# Variants of a minibinder against mouse Ephrin-A1

Target, Ephrin-A1 from Mus musculus: ADRHIVFWNSSNPKFREEDYTVHVQLNDYLDIICPHYEDDSVADAAMERYTLYMVEHQEYVACQPQSKDQVRWNCNRPSAKHGPEKLSEKFQRFTPFILGKEFKEGHSYYYISKPIYHQESQCLKLKVTVNGKITHNPQAHVNPQEKRLQADDPEVQVLHSIGYS

Starting binder: QLRFRSEEDEHFFLVYYREYRFLGPSFSFEQEERGLEQAHRRYRGERGEEGRRFLEQYRSARRALRQFRREMRRRQ

A model of the two together, with the target as the first chain:
């Protein structure tokens, strides 16, 4: 299984494209990395914070979630001591999880965000297409920029910081 | 301090932690165990590579739930 990375912030030029799309195979991981600021180089009021939603195509086109039930994650800890927060999705066919989703080969899934404290004119949105072991996509290698970014994974540090308070 | 056998075990542990935080008082280990059992029944007849993949994922999620349950009890 492969791991795909998306940096969820307004300076990511991929979001300026109307159709930012990540192609995954079934059982791949996607890490959506929240904005993070390591020191005081950015004023707190300027730090980006987002509510992330998993939505249907019509909400994705409109950049408008339909309800709070569509919330998938909150990027609201931009100064977390152990590094950026992230939402990690595994695109697997089955889910035993109460909040889990079943993902199917050949289907697309949509994420949008809304700023938490202020309005932002830019819509950050992402389409994820699940290819399958039998899916032929003539554009499978057309986007080398979507090579998996193998950034250092702070998951171990996140577990220590959680502490289960 | 926490150690995981695999990247997948670690991922599922974090999924259970996320559900614990989002569901708050509605979180229940019994409900999560039922979800695992239902997934097992739904997919246990799957053949070939898909069946193997399901069983690996099921075993990983079950280990992660047991580990999460132990960690939550240790905090009490």
């Amino acid at each position: 299984a492969d791991r795909h990375i998306v940096f969820w912030n307004s300076s990511n030029p991929k979001f300026r494209e109307e159709d930012y799309t990540v192609h995954v195979q079934l059982n791949d991981y996607l890490d959506i990395i929240c904005p993070h600021y390591e020191d005081d180089s950015v004023a707190d009021a300027a730090m980006e914070r987002y509510t992330l939603y998993m939505v249907e195509h019509q909400e994705y086109v409109a950049c408008q979630p339909q309800s709070k039930d569509q919330v998938r994650w909150n990027c609201n800890r931009p100064s977390a001591k152990h590094g950026p927060e992230k939402l990690s999705e595994k695109f697997q066919r089955f889910t035993p999880f109460i909040l889990g989703k079943e993902f199917k080969e050949g289907h697309s899934y949509y994420y949008i965000s809304k700023p938490i404290y202020h309005q932002e004119s830019q819509c950050l949105k992402l389409k994820v297409t699940v290819n399958g072991k039998i899916t032929h996509n003539p554009q499978a290698h057309v986007n080398p920029q979507e090579k998996r970014l193998q950034a250092d994974d702070p998951e171990v540090q996140v577990l220590h910081s959680i502490g289960y308070s | 301090q926490l150690r995981f056998r695999s990247e997948e075990d670690e991922h599922f542990f974090l999924v259970y932690y996320r559900e614990y935080r989002f569901l708050g008082p509605s979180f229940s280990f019994e409900q999560e165990e039922r979800g695992l059992e239902q997934a097992h029944r739904r997919y246990r007849g799957e053949r070939g590579e898909e069946g193997r993949r399901f069983l690996e994922q099921y075993r990983s999620a079950r280990r992660a739930l047991r580990q999460f349950r132990r960690e939550m009890r240790r905090r009490q």

All structures and binding outcomes described here are predicted by computation, and none has been measured.

## 1. Q57E + E71M

In helix 3 of the starting binder, the first parent, Gln57 hydrogen-bonds to target Asn27, while Glu71 has no stable partner. Predicted binding is probably reduced, and the parent is kept. In a shifted pose, Glu57 forms a salt bridge with target Lys90 and Met71 meets target Tyr164. Binder Phe12 and Glu19 lose contacts, which may outweigh these gains.

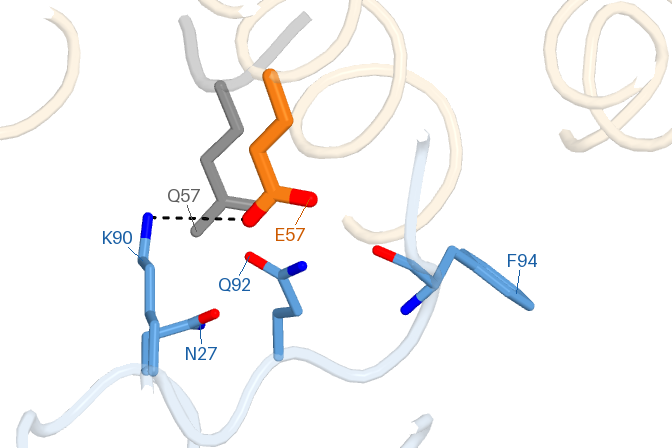
Q57E near target Asn27, Lys90 and Gln92, with the old side chain gray, the new one orange and target residues blue. Here and below, any dashes link polar atoms that lie close in one sampled model; the description keeps to bonds found in a majority of the models.

## 2. F12N + A39Q

Phe12 in helix 1 lies against target Lys90, Gln92 and Phe97, and Ala39 in helix 2 touches target Pro96. The variant ranks higher and becomes the parent. The pose shifts, and Asn12 retains only Phe97. Gln39 lies along target Pro96, Phe97 and Ile98 and hydrogen-bonds to the Thr95 backbone. Its longer, polar side chain plausibly secures this loop, although neither edit is tested alone.

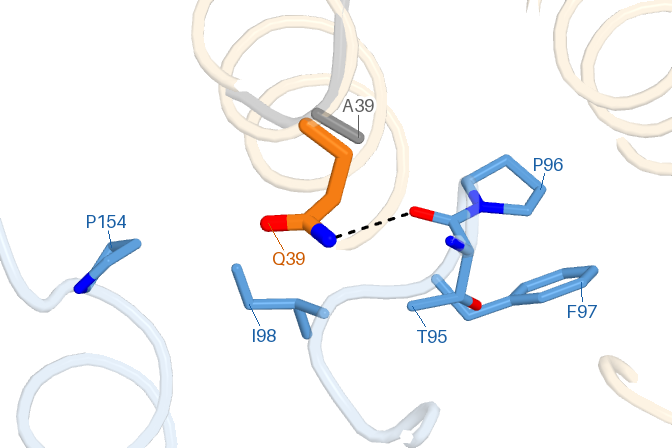
A39Q with target Thr95, Pro96, Phe97 and Ile98.

## 3. L36Y + R42Y

In helix 2, Leu36 rests on target Pro96 and Arg42 grazes target Glu102. This pair ranks lower and is dropped. Tyr36 scarcely reaches Pro96, while Tyr42 bonds to the backbone of target Ile162 and Gly163. The shifted binder loses the bond from Gln39 to target Thr95, suggesting that the rings disturb its fit against the loop.

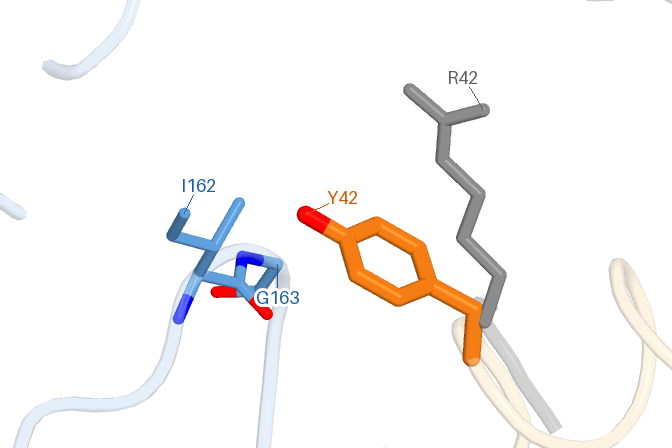
R42Y with target Ile162 and Gly163.

## 4. R42Y + Y43Q

Binder Arg42 only brushes target Glu102, whereas its neighbor Tyr43 hydrogen-bonds to that residue and contacts target Phe94. Predicted binding is greatly reduced, so the parent stands. The variant cannot be placed reliably on the target. Losing the tyrosine's ring and hydroxyl may contribute, but no trustworthy contacts are available to confirm this.

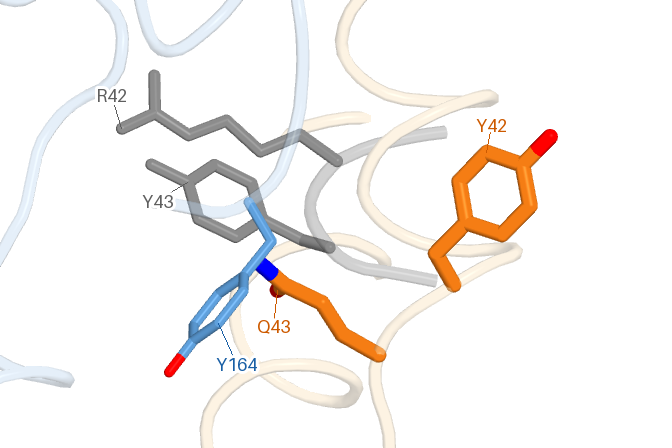
R42Y + Y43Q with target Tyr164.

## 5. Q31V + E50F

Gln31 in helix 2 has no persistent contact. Glu50 in helix 3 touches target Leu26, Arg93 and Phe94 and hydrogen-bonds to Asn27. The variant ranks below the parent and is set aside. The pose shifts, with Val31 reaching target Ile162 and Tyr164. Phe50 keeps the packing but cannot make the hydrogen bond, and binder Gln38 and Gln39 lose loop contacts. Either loss could matter.

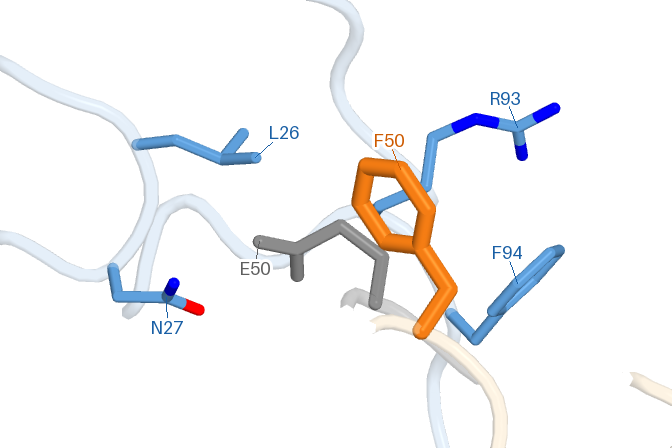
E50F with target Leu26, Asn27, Arg93 and Phe94.

## 6. E46H + F54L

Glu46, in a binder loop, touches target Phe94, and Phe54 in helix 3 covers target Phe94, Thr95 and Pro96. Predicted binding is essentially unchanged, and the parent stays. In a shifted pose, His46 adds a hydrogen bond to target Arg148, while Leu54 reaches only Phe94. The smaller hydrophobic residue may suffice, or gains elsewhere may compensate.

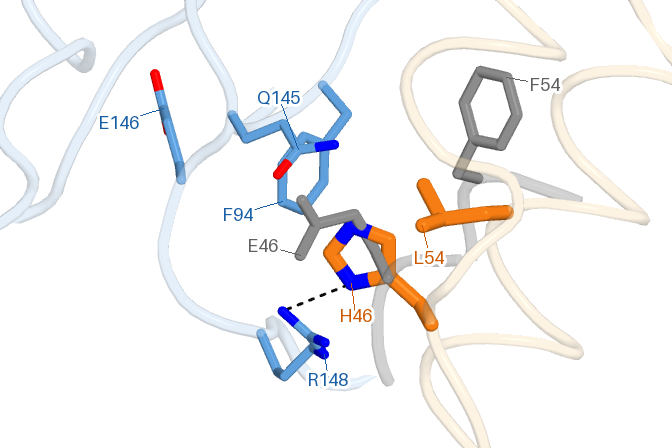
E46H + F54L with target Phe94 and Arg148.

## 7. F54N

Binder Phe54, which spans target Phe94 to Pro96, now changes alone. The variant ranks lower and is not kept. Asn54 makes only glancing contact with Phe94, and the pose shifts. A small amide is probably a poor match for the nonpolar rings of this target patch.

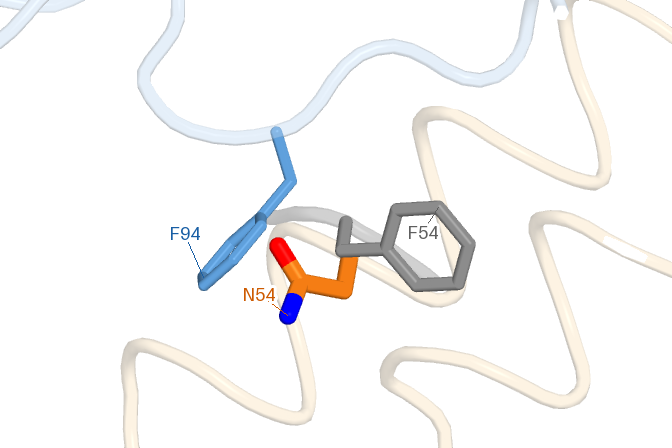
F54N with target Phe94.

## 8. E46L + E50D

Both binder glutamates contact target Phe94, and Glu50 also reaches target Leu26, Asn27 and Arg93. Predicted binding improves slightly, and both edits are carried forward. Leu46 and Asp50 each touch Phe94, and a shift lets binder Arg18 bond to the backbone of target Ser88. Leucine may suit the aromatic surface while aspartate preserves negative charge near Arg93, but their effects are not separated.

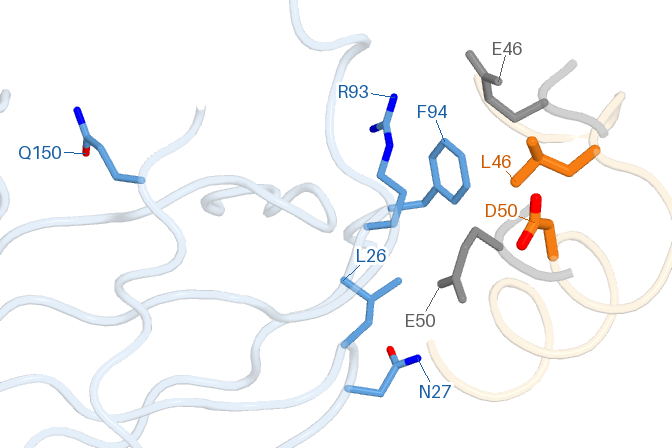
E46L + E50D with target Leu26, Asn27, Arg93 and Phe94.

## 9. F22L + Q57S

In this parent, Phe22 in helix 1 lacks a steady partner, while Gln57 hydrogen-bonds to target Gln92 and touches Pro96. Ranking higher, this variant takes over as parent. Leu22 meets target Trp73, Ser57 keeps the bond and the proline contact, and binder His11 gains a hydrogen bond to target Ser88. One or both smaller side chains may let the helices settle more comfortably.

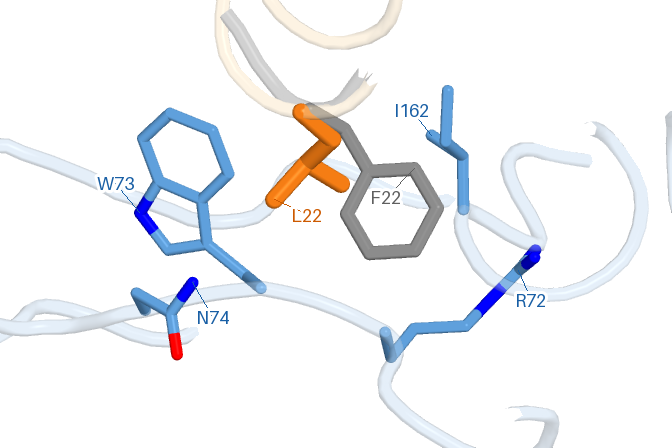
F22L with target Arg72, Trp73 and Asn74.

## 10. E8V + V15F

In helix 1, Glu8 forms a salt bridge with target Lys90, and Val15 touches target Phe97. The variant ranks about level with the parent, which is retained. Val8 loses the bridge but bonds through its backbone to target Tyr29, and Phe15 contacts target Phe97 and Gly100. The added contacts may offset the lost charge pair.

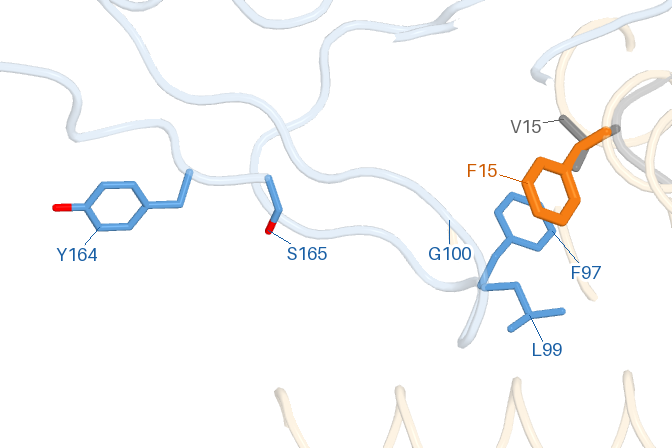
V15F with target Phe97, Leu99 and Gly100.

## 11. E19I + S57L

Glu19 in helix 1 skims target Phe97, and binder Ser57 hydrogen-bonds to target Gln92 while touching Pro96. A slight reduction in predicted binding leaves the parent in place. Ile19 reaches target Leu99, and Leu57 contacts both of the serine's partners without a hydrogen bond. Binder His11 also loses a bond to target Ser88, so the extra nonpolar contact may not quite repay the polar losses.

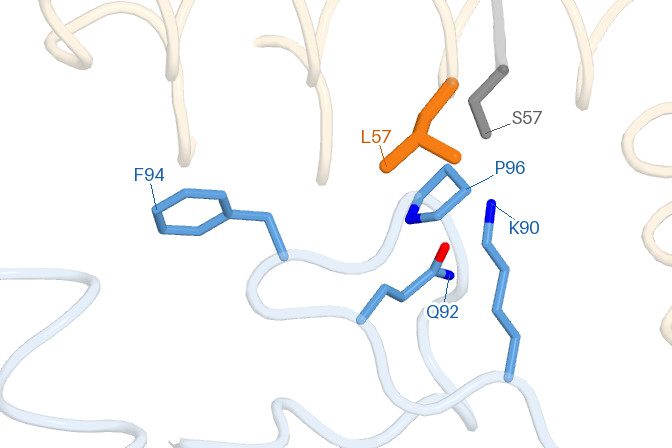
S57L with target Lys90, Gln92, Phe94 and Pro96.

## 12. R42N

Binder Arg42 makes no lasting target contact in this parent. The variant ranks far lower and is discarded. The binder adopts a different pose, with Asn42 against target Trp73 and Ser88 and bonded to the latter's backbone. The parent's contacts do not explain this sensitivity. Arginine might support the binder's own helix or charge balance.

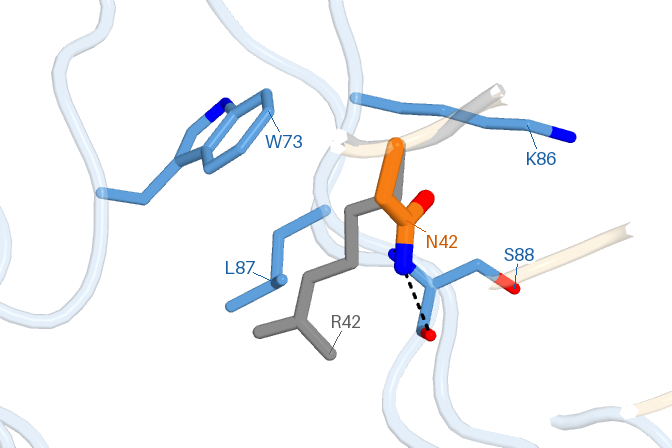
R42N with target Trp73, Lys86, Leu87 and Ser88.

## 13. Y16H

Tyr16 in helix 1 sits against target Phe97. Predicted binding is slightly improved, making this the new parent. His16 keeps that contact, while binder Glu10 gains a salt bridge to target Lys86, and binder His11 and Leu14 add contacts with target Ser88. The smaller ring may help indirectly, by seating helix 1 against this strand.

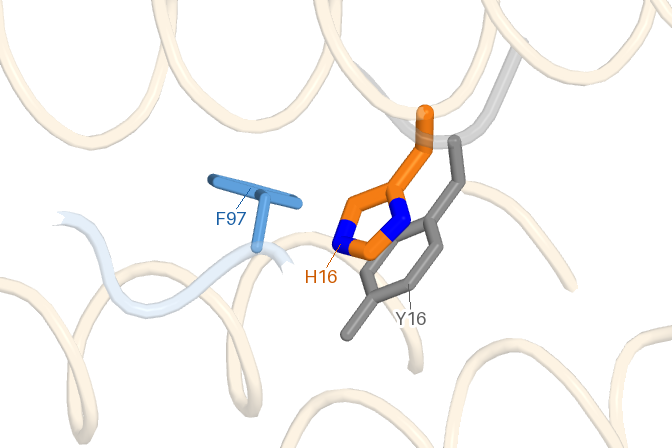
Y16H with target Phe97.

## 14. E8F + D50I

Binder Glu8 and Asp50 form salt bridges with target Lys90 and Arg93, respectively, and also contact target Tyr29 and Phe94. The ranking hardly moves, and neither edit is adopted. In a shifted pose, Phe8 keeps the backbone bond to Tyr29 and lies along target Lys90 and Gln92, while Ile50 stays on Phe94. New packing here and elsewhere appears able to replace the bridges.

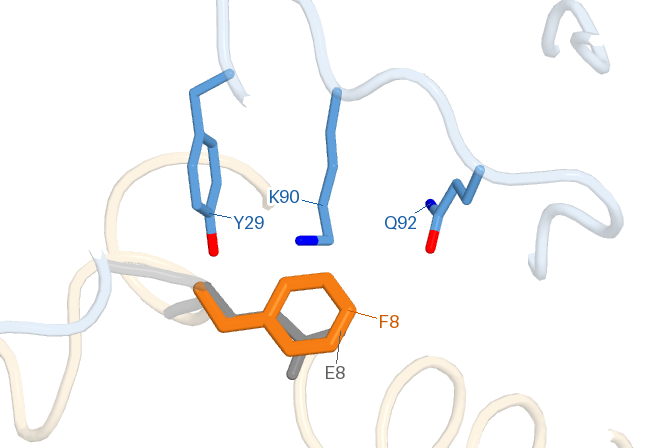
E8F with target Tyr29, Lys90 and Gln92.

## 15. H11F + Q38E

Binder His11 nestles against target Tyr29, Ser88, Glu89 and Lys90, hydrogen-bonding to Ser88. Gln38 in helix 2 touches target Ile98. With predicted binding about the same, the parent remains. Both replacements keep their packing partners, although Phe11 lacks the hydrogen bonds. Ring shape may matter most here, or a new bond from binder Arg18 to target Ser88 may compensate.

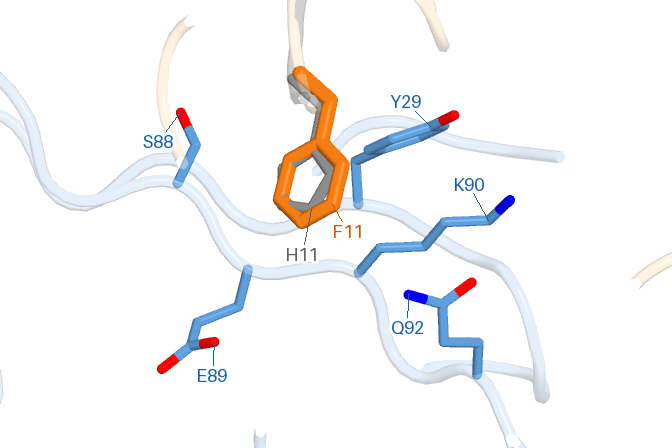
H11F with target Tyr29, Ser88, Glu89 and Lys90.

## 16. L46K + Y58F

Binder Leu46 contacts target Phe94, and Tyr58 in helix 3 contacts target Pro96. The variant ranks alongside the parent and is not carried forward. Both contacts persist, probably because lysine's hydrocarbon stem can stand in for leucine and the proline contact needs no hydroxyl.

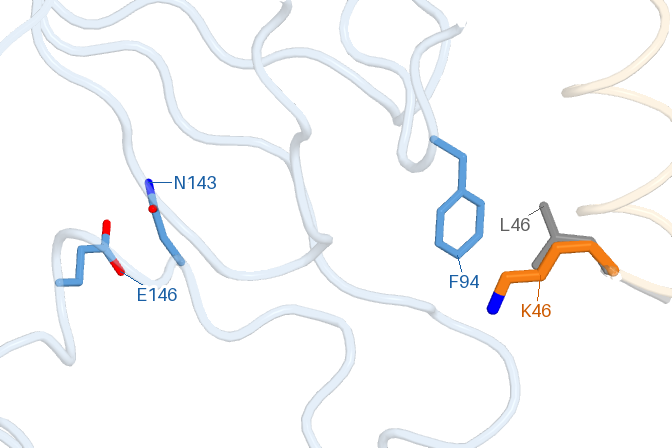
L46K with target Phe94, Asn143 and Glu146.

## 17. L36Y + Y43V

Binder Leu36 lies against target Pro96 and Phe97, while binder Tyr43 touches target Phe94 and hydrogen-bonds to Glu102. Predicted binding is reduced, and the edits are dropped. Tyr36 keeps only Phe97, and Val43 keeps Phe94 without the hydrogen bond. Helix 1 also loses contacts with target Lys86 and Ser88. Either extra bulk at position 36 or the missing tyrosine at 43 could be responsible.

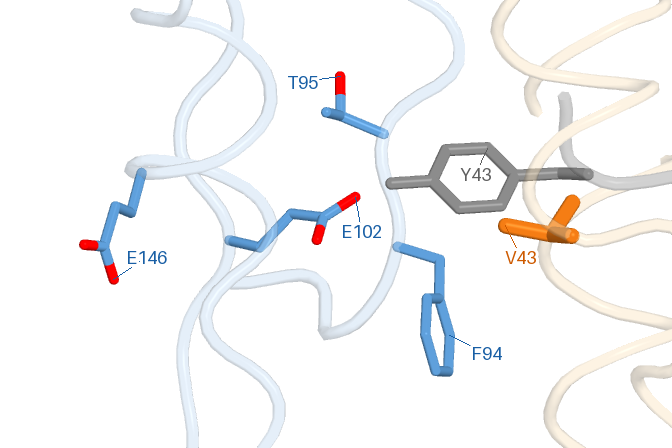
Y43V with target Phe94, Thr95 and Glu102.

## The highest-ranked design and what the predictions favor

Variant 13 is the best overall. It carries F12N + Y16H + F22L + A39Q + E46L + E50D + Q57S, ranks far higher than the start and has a confidently predicted interface.

Final binder: QLRFRSEEDEHNFLVHYREYRLLGPSFSFEQEERGLEQQHRRYRGLRGEDGRRFLESYRSARRALRQFRREMRRRQ

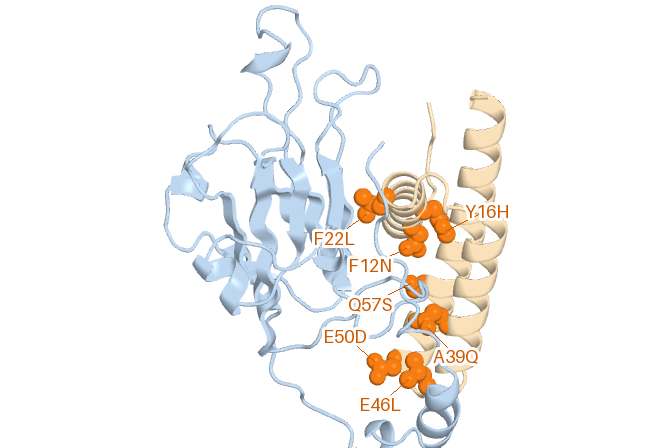
The final complex, with the target pale blue, the binder pale orange and side chains that differ from the start as orange spheres.

The predictions favor a binder that surrounds the target loop from Phe94 to Ile98. Binder Val15, His16, Leu36, Tyr43, Leu46, Phe54 and Tyr58 supply rings and hydrocarbon surface, and the case for a hydrophobic residue is clearest at position 54. Hydrogen bonds complete the fit, joining binder Gln39, Tyr43 and Ser57 to target Thr95, Glu102 and Gln92, respectively.

Helix 1 holds a second patch, with a ring at position 11 against target Tyr29 and Ser88 to Lys90, and binder Tyr17 and Arg21 against target Trp73 and Glu85. Smaller residues at binder positions 12, 16, 22 and 57 accompany improved predicted binding, though only Y16H is isolated. Positions 8 and 46 appear to accept varied chemistry.

The predictions argue against a small polar residue at binder position 54 and against replacing Arg42, despite its lack of steady contact. On the weaker evidence of paired edits, they also disfavor tyrosine at 36, loss of Tyr43, and glutamate or leucine at 57.